The target is a DUF3081 domain-containing protein from Alteromonadales: MQRLFWSEHVMKNELDVKQGLTVFNQVLSKGELQEGKYQWQGLTAWHDIDGYTCYLQHNQVLVTLMFHGKYATDYPNDDAWHQFMKKIKLVAQETSV

The starting binder is a 119-residue nanobody: QVQLVESGGGLVQPGGSLRLSCAASGFNAGFYIMYWVRQAPGKGPEWLSHMFWLVDVKKYTDSVKGRFTISRDNAKNTLYLQMNSLKPDDTAVYYCVAGSFLSSGDYYWGQGTQVTVSS

Here is the predicted structure of the unmutated complex.
Amino acid sequence: MQRLFWSEHVMKNELDVKQGLTVFNQVLSKGELQEGKYQWQGLTAWHDIDGYTCYLQHNQVLVTLMFHGKYATDYPNDDAWHQFMKKIKLVAQETSV
Amino acid sequence: QVQLVESGGGLVQPGGSLRLSCAASGFNAGFYIMYWVRQAPGKGPEWLSHMFWLVDVKKYTDSVKGRFTISRDNAKNTLYLQMNSLKPDDTAVYYCVAGSFLSSGDYYWGQGTQVTVSS
């Protein structure tokens, strides 16, 4: 079930869409394609046929990145979301040194 | 600043071919969807083709599918439109357009290049 991000958690748990898309591109470029999805370092990435929607998954967390800076999230609990955010930040930082 | 400069337009006979170029600068291509748009005299703009720069997704409107090919050269930061089997109805000003994946309202347009298909 998709969840909309509410205002209190948005300030602390808001996804940086630029960071998300950066990680998405890394998974596509470094990952292996398996059944229409790219797999790399525990991350799964794929996109729709038109390229306007990009999906990034880690365990039970799914993030949908949409054209014009919109996004949606689907996750089971806050711990899963925090682990996802930690993973995304780590992966994004691996290319900045 | 984002800059898009089209070239390669001109006069061509029906059935001929042209390749349009769009030199892009001032932005990270991975955050943009790139388009080719044309506008014929007295008509509204027609969005012909797009690609997301970092993924190999290329889409076309029905009127040009099979005749036109969008492509890119990452080393030159340049977008291309290969136009084959040109028809008089393809006569228009052709624009290169970049739309931000990161935010709404950030469309950048080139100046356009004229394509004229005539005997």

The site combines a helical stretch of the target (V17 to L28), strand residues such as H47, C54, L65 and M66, and two loops, I49 to Y52 and F67 to H68. Numbering is sequential along each chain and follows no antibody scheme.

Every structure here is computed, and every outcome comes from comparing modelled interfaces, with nothing measured. Each variant adds binder mutations to the best design so far, the incumbent, and is judged against it.

## Variant 1

In CDR3, F101 lies against target L21, Y52, C54 and L65 to F67. Binder K59 touches target D50, while Y107 and, faintly, S104 meet target H68. Do K59A, F101L, S104Y and Y107H favour or disfavour binding?

Prediction: They strongly disfavour it. No reliable pose emerges. Shrinking the well-surrounded ring at 101 is a plausible cause, though four mutations share the blame.

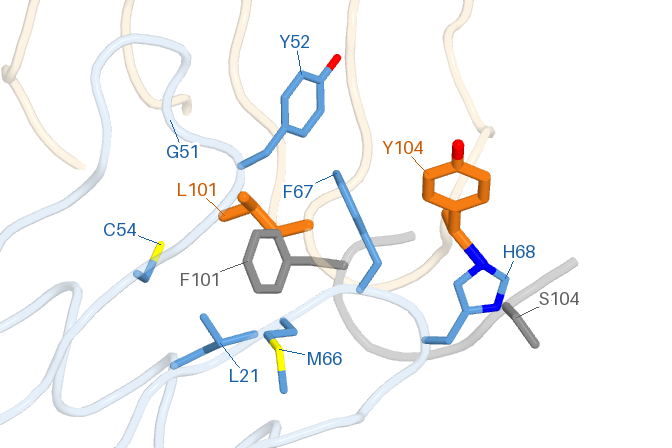
F101L and S104Y near target L21, Y52, F67 and H68, with old side chains gray, new ones orange and target residues blue. Each close-up shows one of several predicted models, with close polar atoms joined by dashes; the text counts only contacts that most of the models share.

## Variant 2

Binder G30 has no steady partner, V57 rests on target D50 and G51, F101 sits between target L21, Y52 and F67, and S104 grazes target H68. Would G30T, V57L, F101W and S104E damage the interface?

Prediction: No, they likely benefit binding, and all four enter the incumbent. W101 keeps the old ring's contacts, reaches target T53 and hydrogen-bonds to the target G51 backbone, which a phenylalanine side chain cannot do. E104 forms a salt bridge with target K70 and a backbone bond with target H68. L57 meets target H47 and D50, while T30 stays free. The indole and the charge pair may both help, but neither is tested alone.

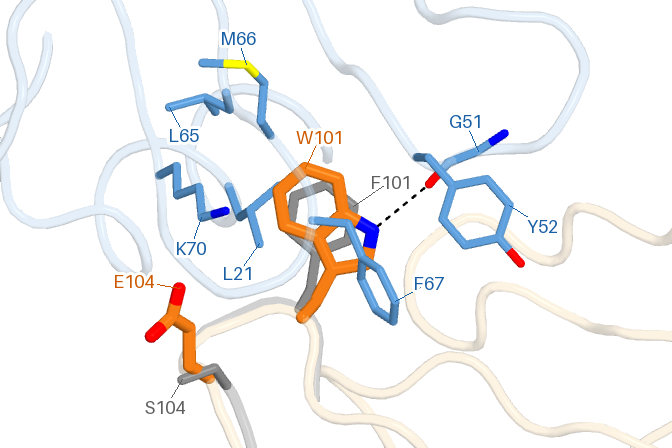
F101W and S104E with target G51, Y52, F67 and K70.

## Variant 3

In CDR2, H50 bonds to the target D50 backbone and leans on target Y52, while L54 touches target L21 and N25. Do H50R and L54I do anything to binding?

Prediction: Yes, they weaken it greatly. I54 keeps the same partners, and R50 gains a salt bridge to target D50 and a hydrogen bond to target Y52. However, binder Y35 loses its own bond to that tyrosine. Arginine may disturb its neighbours, but the contacts hardly explain so large a loss.

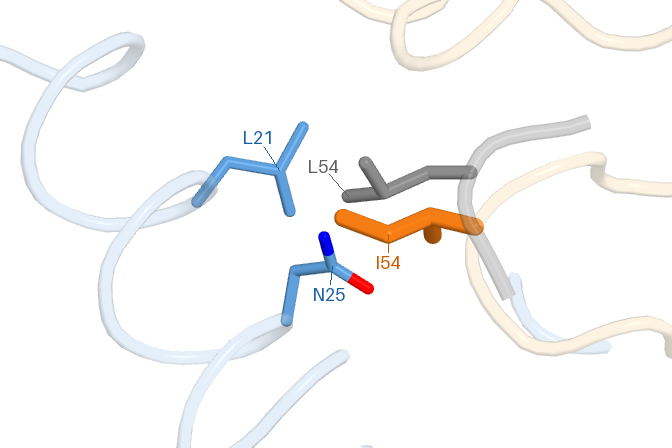
L54I beside target L21 and N25.

## Variant 4

Binder I33 contacts target Y52 and F67, L54 target L21 and N25, and K59 target D50. S103 makes a backbone hydrogen bond to target H68. Which way do I33L, L54F, K59P and S103H shift affinity?

Prediction: Downward; affinity likely drops. The pose shifts, with F54 now against target F24, L28, H47, G51 and C54. L33 keeps its partners, P59 loses contact, and H103 only skims the target. Accommodating the larger ring may be what costs binder Y35 and H50 their hydrogen bonds.

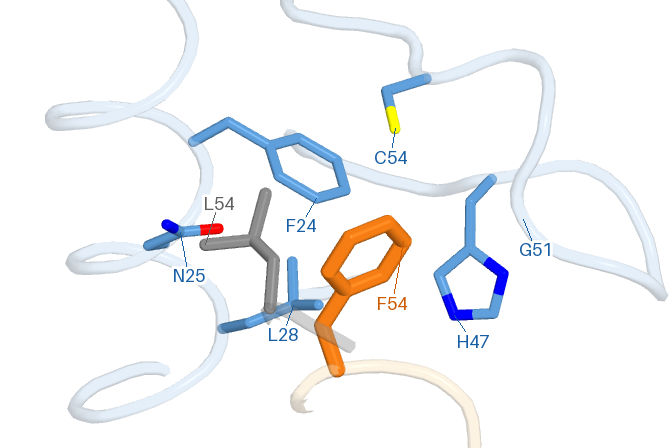
L54F near target F24, L28 and H47, with the old binder laid onto the new pose.

## Variant 5

Binder F31 rests on target K18 and L21, while S100, S103 and Y107 all engage target H68. Is binding favoured or disfavoured by F31Y, S100A, S103T and Y107D?

Prediction: It is heavily disfavoured. The binder cannot be placed with confidence. Changing three partners of one histidine at once may unsettle CDR3.

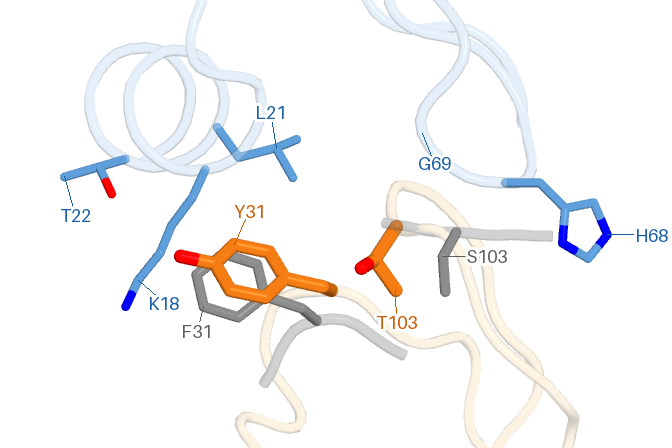
F31Y and S103T with target K18, L21 and H68.

## Variant 6

Binder I33 and W101 share target Y52 and F67, L57 touches target H47 and D50, and S100 bonds to target H68. Do I33W, L57I, S100N and W101L harm the interface?

Prediction: Yes, binding likely suffers badly. The pose becomes uncertain, as it did with the earlier leucine at 101. Leucine probably fills too little of the space an aromatic ring occupies there.

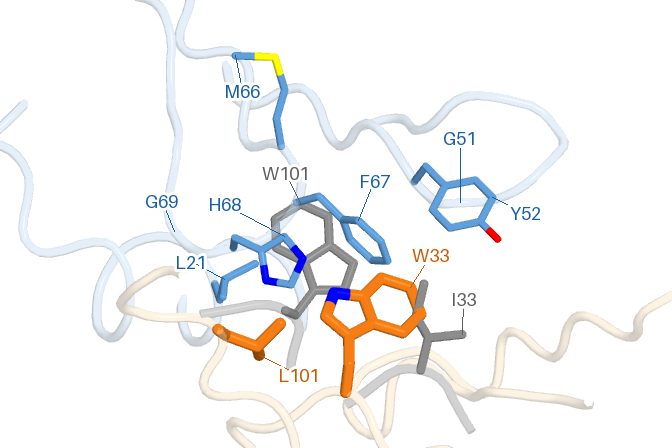
W101L and I33W with target L21, Y52 and F67.

## Variant 7

Binder F31, L54 and L102 line the target helix between V17 and N25, and E104 pairs with target K70. Do F31Y, L54S, L102I and E104D affect binding at all?

Prediction: Yes, they weaken it sharply. There is no dependable pose to inspect. Serine removes nonpolar surface and aspartate shortens the acid's reach, and either could matter.

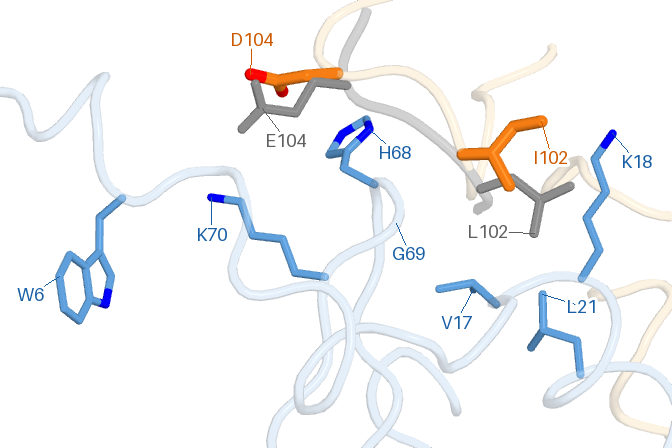
L102I and E104D with target V17, K18 and K70.

## Variant 8

Binder F52 sits on target G51 and C54, and L54 on target L21 and N25. In which direction do F52M and L54D move affinity?

Prediction: Downward; affinity likely falls a long way. M52 only brushes target G51. D54 makes a backbone hydrogen bond to target N25 but leaves target L21, and binder W101 loses its bond to target G51. A charge beside nonpolar helix surface may be costly, though this pair cannot separate the two effects.

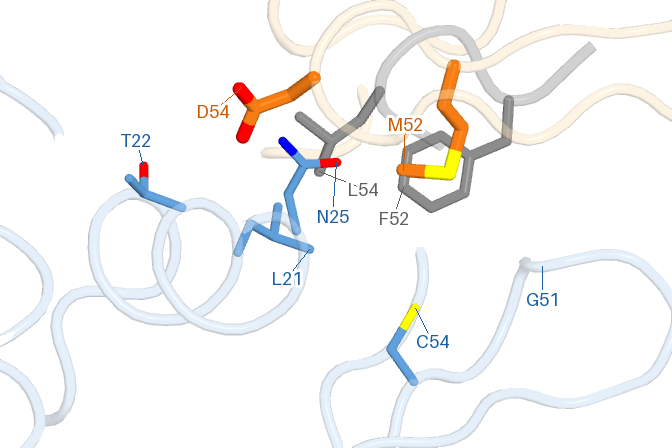
F52M and L54D with target L21, N25, G51 and C54.

## Variant 9

Binder Y35 hydrogen-bonds to target Y52, S100 and S103 bond to target H68, and L102 touches target V17 and K18. Do Y35F, S100G, L102Y and S103T work for or against binding?

Prediction: They work strongly against it. No trustworthy pose is found. A lost hydroxyl, a looser loop and extra bulk against the helix are all possible causes.

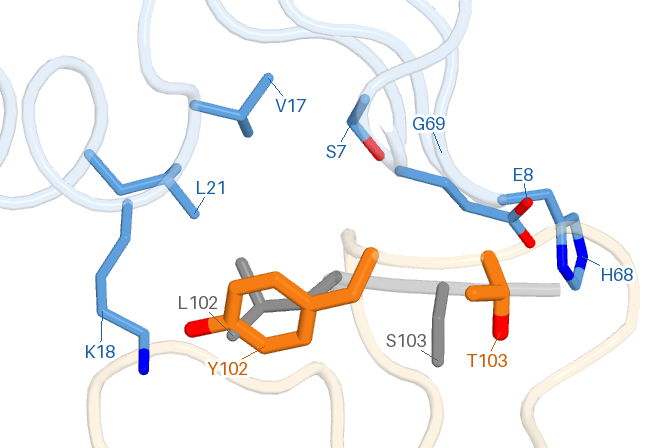
L102Y and S103T with target V17, K18 and H68.

## Variant 10

Binder W101 spans the pocket between target L21, Y52 and F67, with L102 next door on target V17 and K18. Would W101I and L102W hurt the interface?

Prediction: Yes, binding likely suffers severely. The complex has no settled arrangement. A tryptophan one position along apparently cannot stand in for the one at 101.

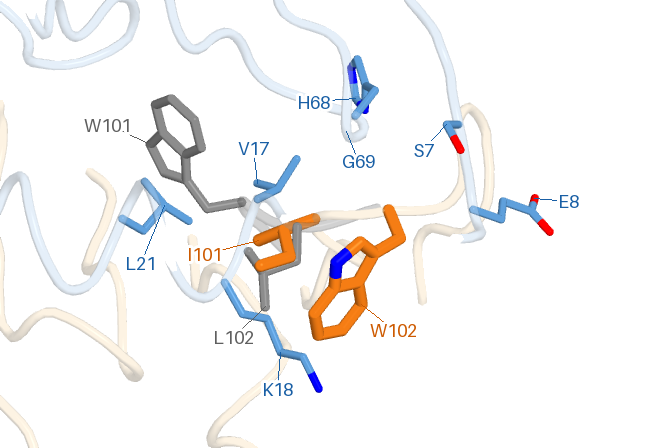
W101I and L102W with target V17, K18, L21 and H68.

## Variant 11

Binder L54 contacts target L21 and N25, while G99 just reaches target F67. Do L54D and G99E make any difference to binding?

Prediction: Yes, they weaken it greatly. The modelled pose is too doubtful to interpret. A second loss involving L54D casts suspicion on that aspartate, although G99E adds a charge too.

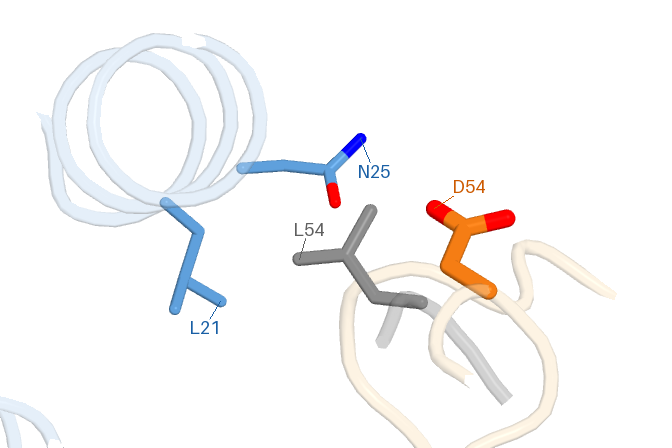
L54D near target L21 and N25, with the variant laid onto the earlier design's pose.

## Variant 12

Binder F31 touches target K18 and L21, and F52 target G51 and C54. G99 grazes target F67, and S100 bonds to target H68. Where do F31W, F52L, G99S and S100D send affinity?

Prediction: Downward; affinity likely drops steeply. Resizing two aromatic contacts may spoil the fit, but without a credible pose the cause stays open.

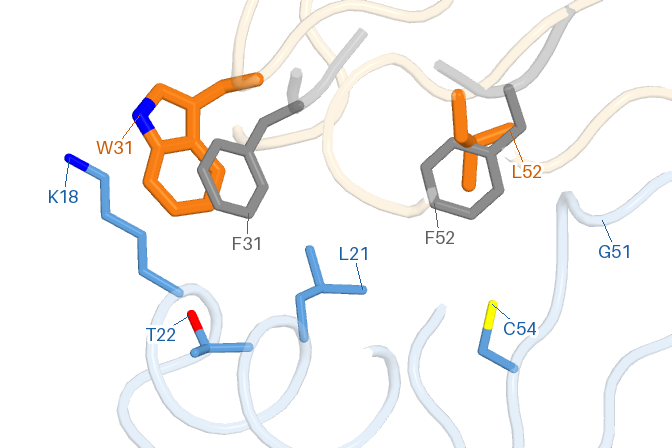
F31W and F52L with target K18, L21, G51 and C54.

## Variant 13

Binder F52 rests on target G51 and C54, while W53 has no lasting target contact. Do F52M and W53L favour or disfavour binding?

Prediction: They favour it, and both join the incumbent. M52 lies along target D50, G51 and Y52, and L53 brushes target N25. Binder L54 gains target F24 and a backbone bond to target N25, although binder H50 and W101 each lose a hydrogen bond.

Smaller side chains may let CDR2 settle more closely. F52M also appears in variant 8, so its value seems to depend on the residues beside it.

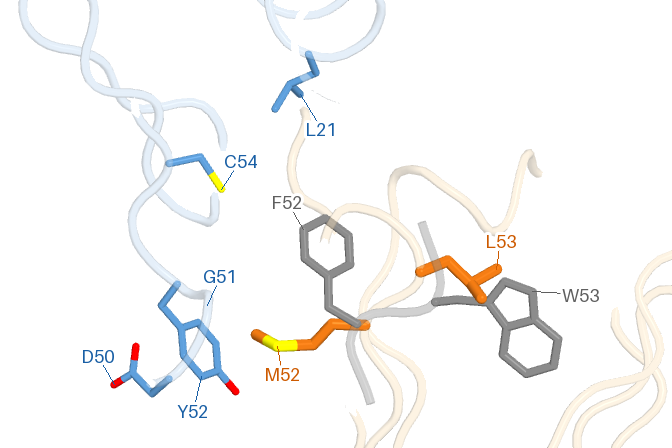
F52M and W53L with target D50, G51 and Y52.

## Variant 14

Binder L54 now covers target L21, F24 and N25, and V55 touches target F24, L28 and H47. Do L54D and V55P damage the interface?

Prediction: Yes, binding likely suffers greatly. D54 moves to target L28 and H47, hydrogen-bonding to the histidine, and P55 has no steady contact. The new polar bond probably cannot repay the loss of two hydrophobic side chains' packing around target F24.

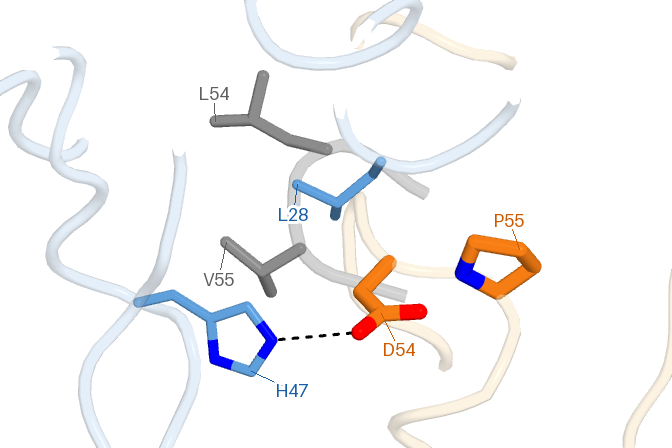
L54D and V55P near target L28 and H47, with the old binder laid onto the new pose.

## Variant 15

Binder G99 lightly touches target F67, S103 now only skims target H68 and G69, and D106 has no regular partner. Do G99E, S103K and D106E change binding at all?

Prediction: Yes, they strengthen it, and all three are carried forward. E99 and K103 remain at the fringe near target H68, and E106 stays free. Elsewhere, binder T30, V55 and L57 gain contacts while Y35, M52 and L54 lose some, so the contacts offer no clear explanation. Since G99E is tolerated here, L54D looks the likelier culprit in variant 11.

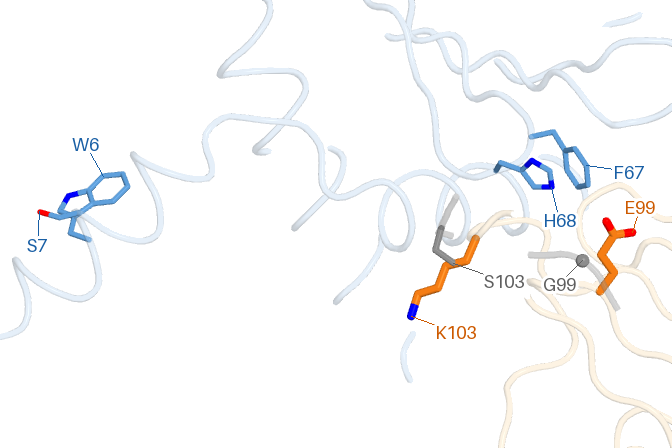
S103K and G99E with target W6, S7, F67 and H68.

## Variant 16

Binder F31 and L102 both lean on target K18 and L21. W101 fills its pocket and again bonds to target G51, and E104 now rests on target H68. Which way does affinity go with F31L, W101F, L102V and E104D?

Prediction: Downward; affinity likely falls sharply. No convincing pose remains. All four side chains shrink, which may loosen the packing in several places together.

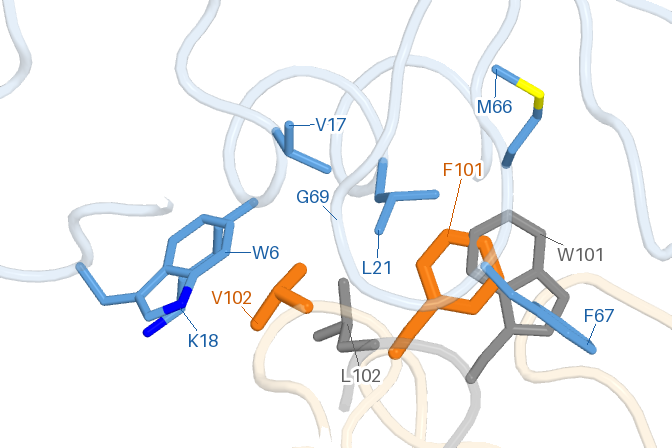
W101F and L102V with target K18, L21, M66 and F67.

## Variant 17

Binder L53 makes a backbone bond to target N25, and S100 grazes target F67 and H68. W101 occupies the pocket, and L102 touches target K18 and L21. Do L53G, S100I, W101L and L102I help or hinder binding?

Prediction: They hinder it severely. The binder's placement is unreliable, as in every variant with an aliphatic residue at 101. This suggests a need for a ring, although other mutations always accompany the change.

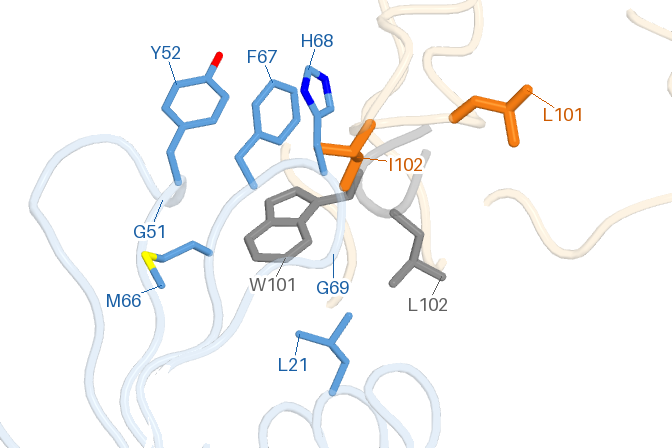
W101L and L102I near target L21, Y52 and F67, with the variant laid onto the earlier design's pose.

## Variant 18

Binder F31 and L102 share target K18 and L21, and L53 bonds to target N25. Would F31M, L53M and L102F impair the interface?

Prediction: Yes, binding likely suffers heavily. No firm pose results. All three replacements are hydrophobic, so shape probably matters along this helix as well as nonpolar character.

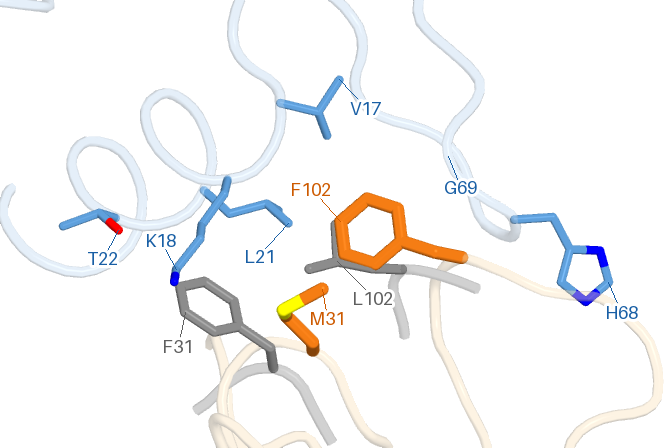
L102F and F31M with target V17, K18 and L21.

## Variant 19

Binder F31 touches target K18 and L21, M52 target G51 and Y52, and L57 target H47 and D50. Do F31Y, M52F and L57A have any effect on binding?

Prediction: Yes, they weaken it greatly. Y31 keeps its partners and adds a hydrogen bond to target T22, but F52 holds only target G51, and A57 makes only glancing contacts. Binder L54 also loses target F24 and its bond to target N25. Thinner CDR2 packing seems to outweigh the new bond and those regained by binder Y35 and H50.

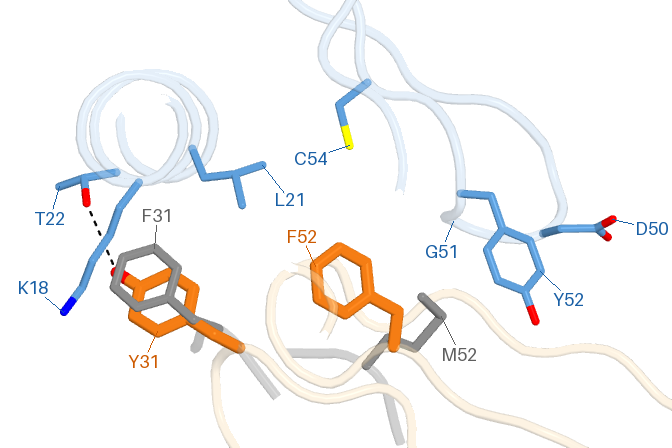
F31Y and M52F with target K18, T22, G51 and Y52.

## The design and its target

Variant 15 is the best overall and is predicted to bind far better than the start. It carries G30T, F52M, W53L, V57L, G99E, F101W, S103K, S104E and D106E.

Its sequence is: QVQLVESGGGLVQPGGSLRLSCAASGFNATFYIMYWVRQAPGKGPEWLSHMMLLVDLKKYTDSVKGRFTISRDNAKNTLYLQMNSLKPDDTAVYYCVAESWLKEGEYYWGQGTQVTVSS

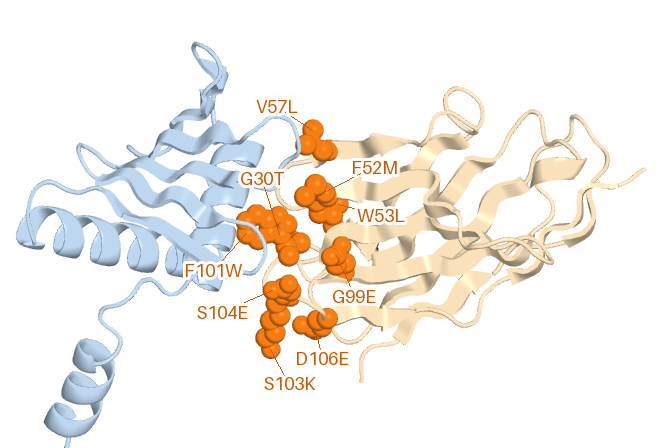
The whole final complex, with the target pale blue, the binder pale orange and side chains that differ from the start as orange spheres.

What, then, does this target want? The predictions favour a large aromatic at binder position 101, where tryptophan touches target L21, Y52, C54 and L65 to F67 and can hydrogen-bond to the target G51 backbone. Around it, binder F31 and L102 cover target K18 and L21, and I33 meets target Y52 and F67.

In CDR2, they favour nonaromatic hydrophobic side chains: M52 along the target's G51 loop, L53 and L54 by the helix, and V55 and L57 around target H47. Charges fit at the rim, where binder K59 pairs with target D50 and E104 rests on target H68.

They argue against leucine or isoleucine at 101, aspartate or serine at 54, replacing F31 or L102, and giving up packing for an extra hydrogen bond. Because every variant combines mutations, these preferences are inferred from patterns across variants, and none is established for a single residue.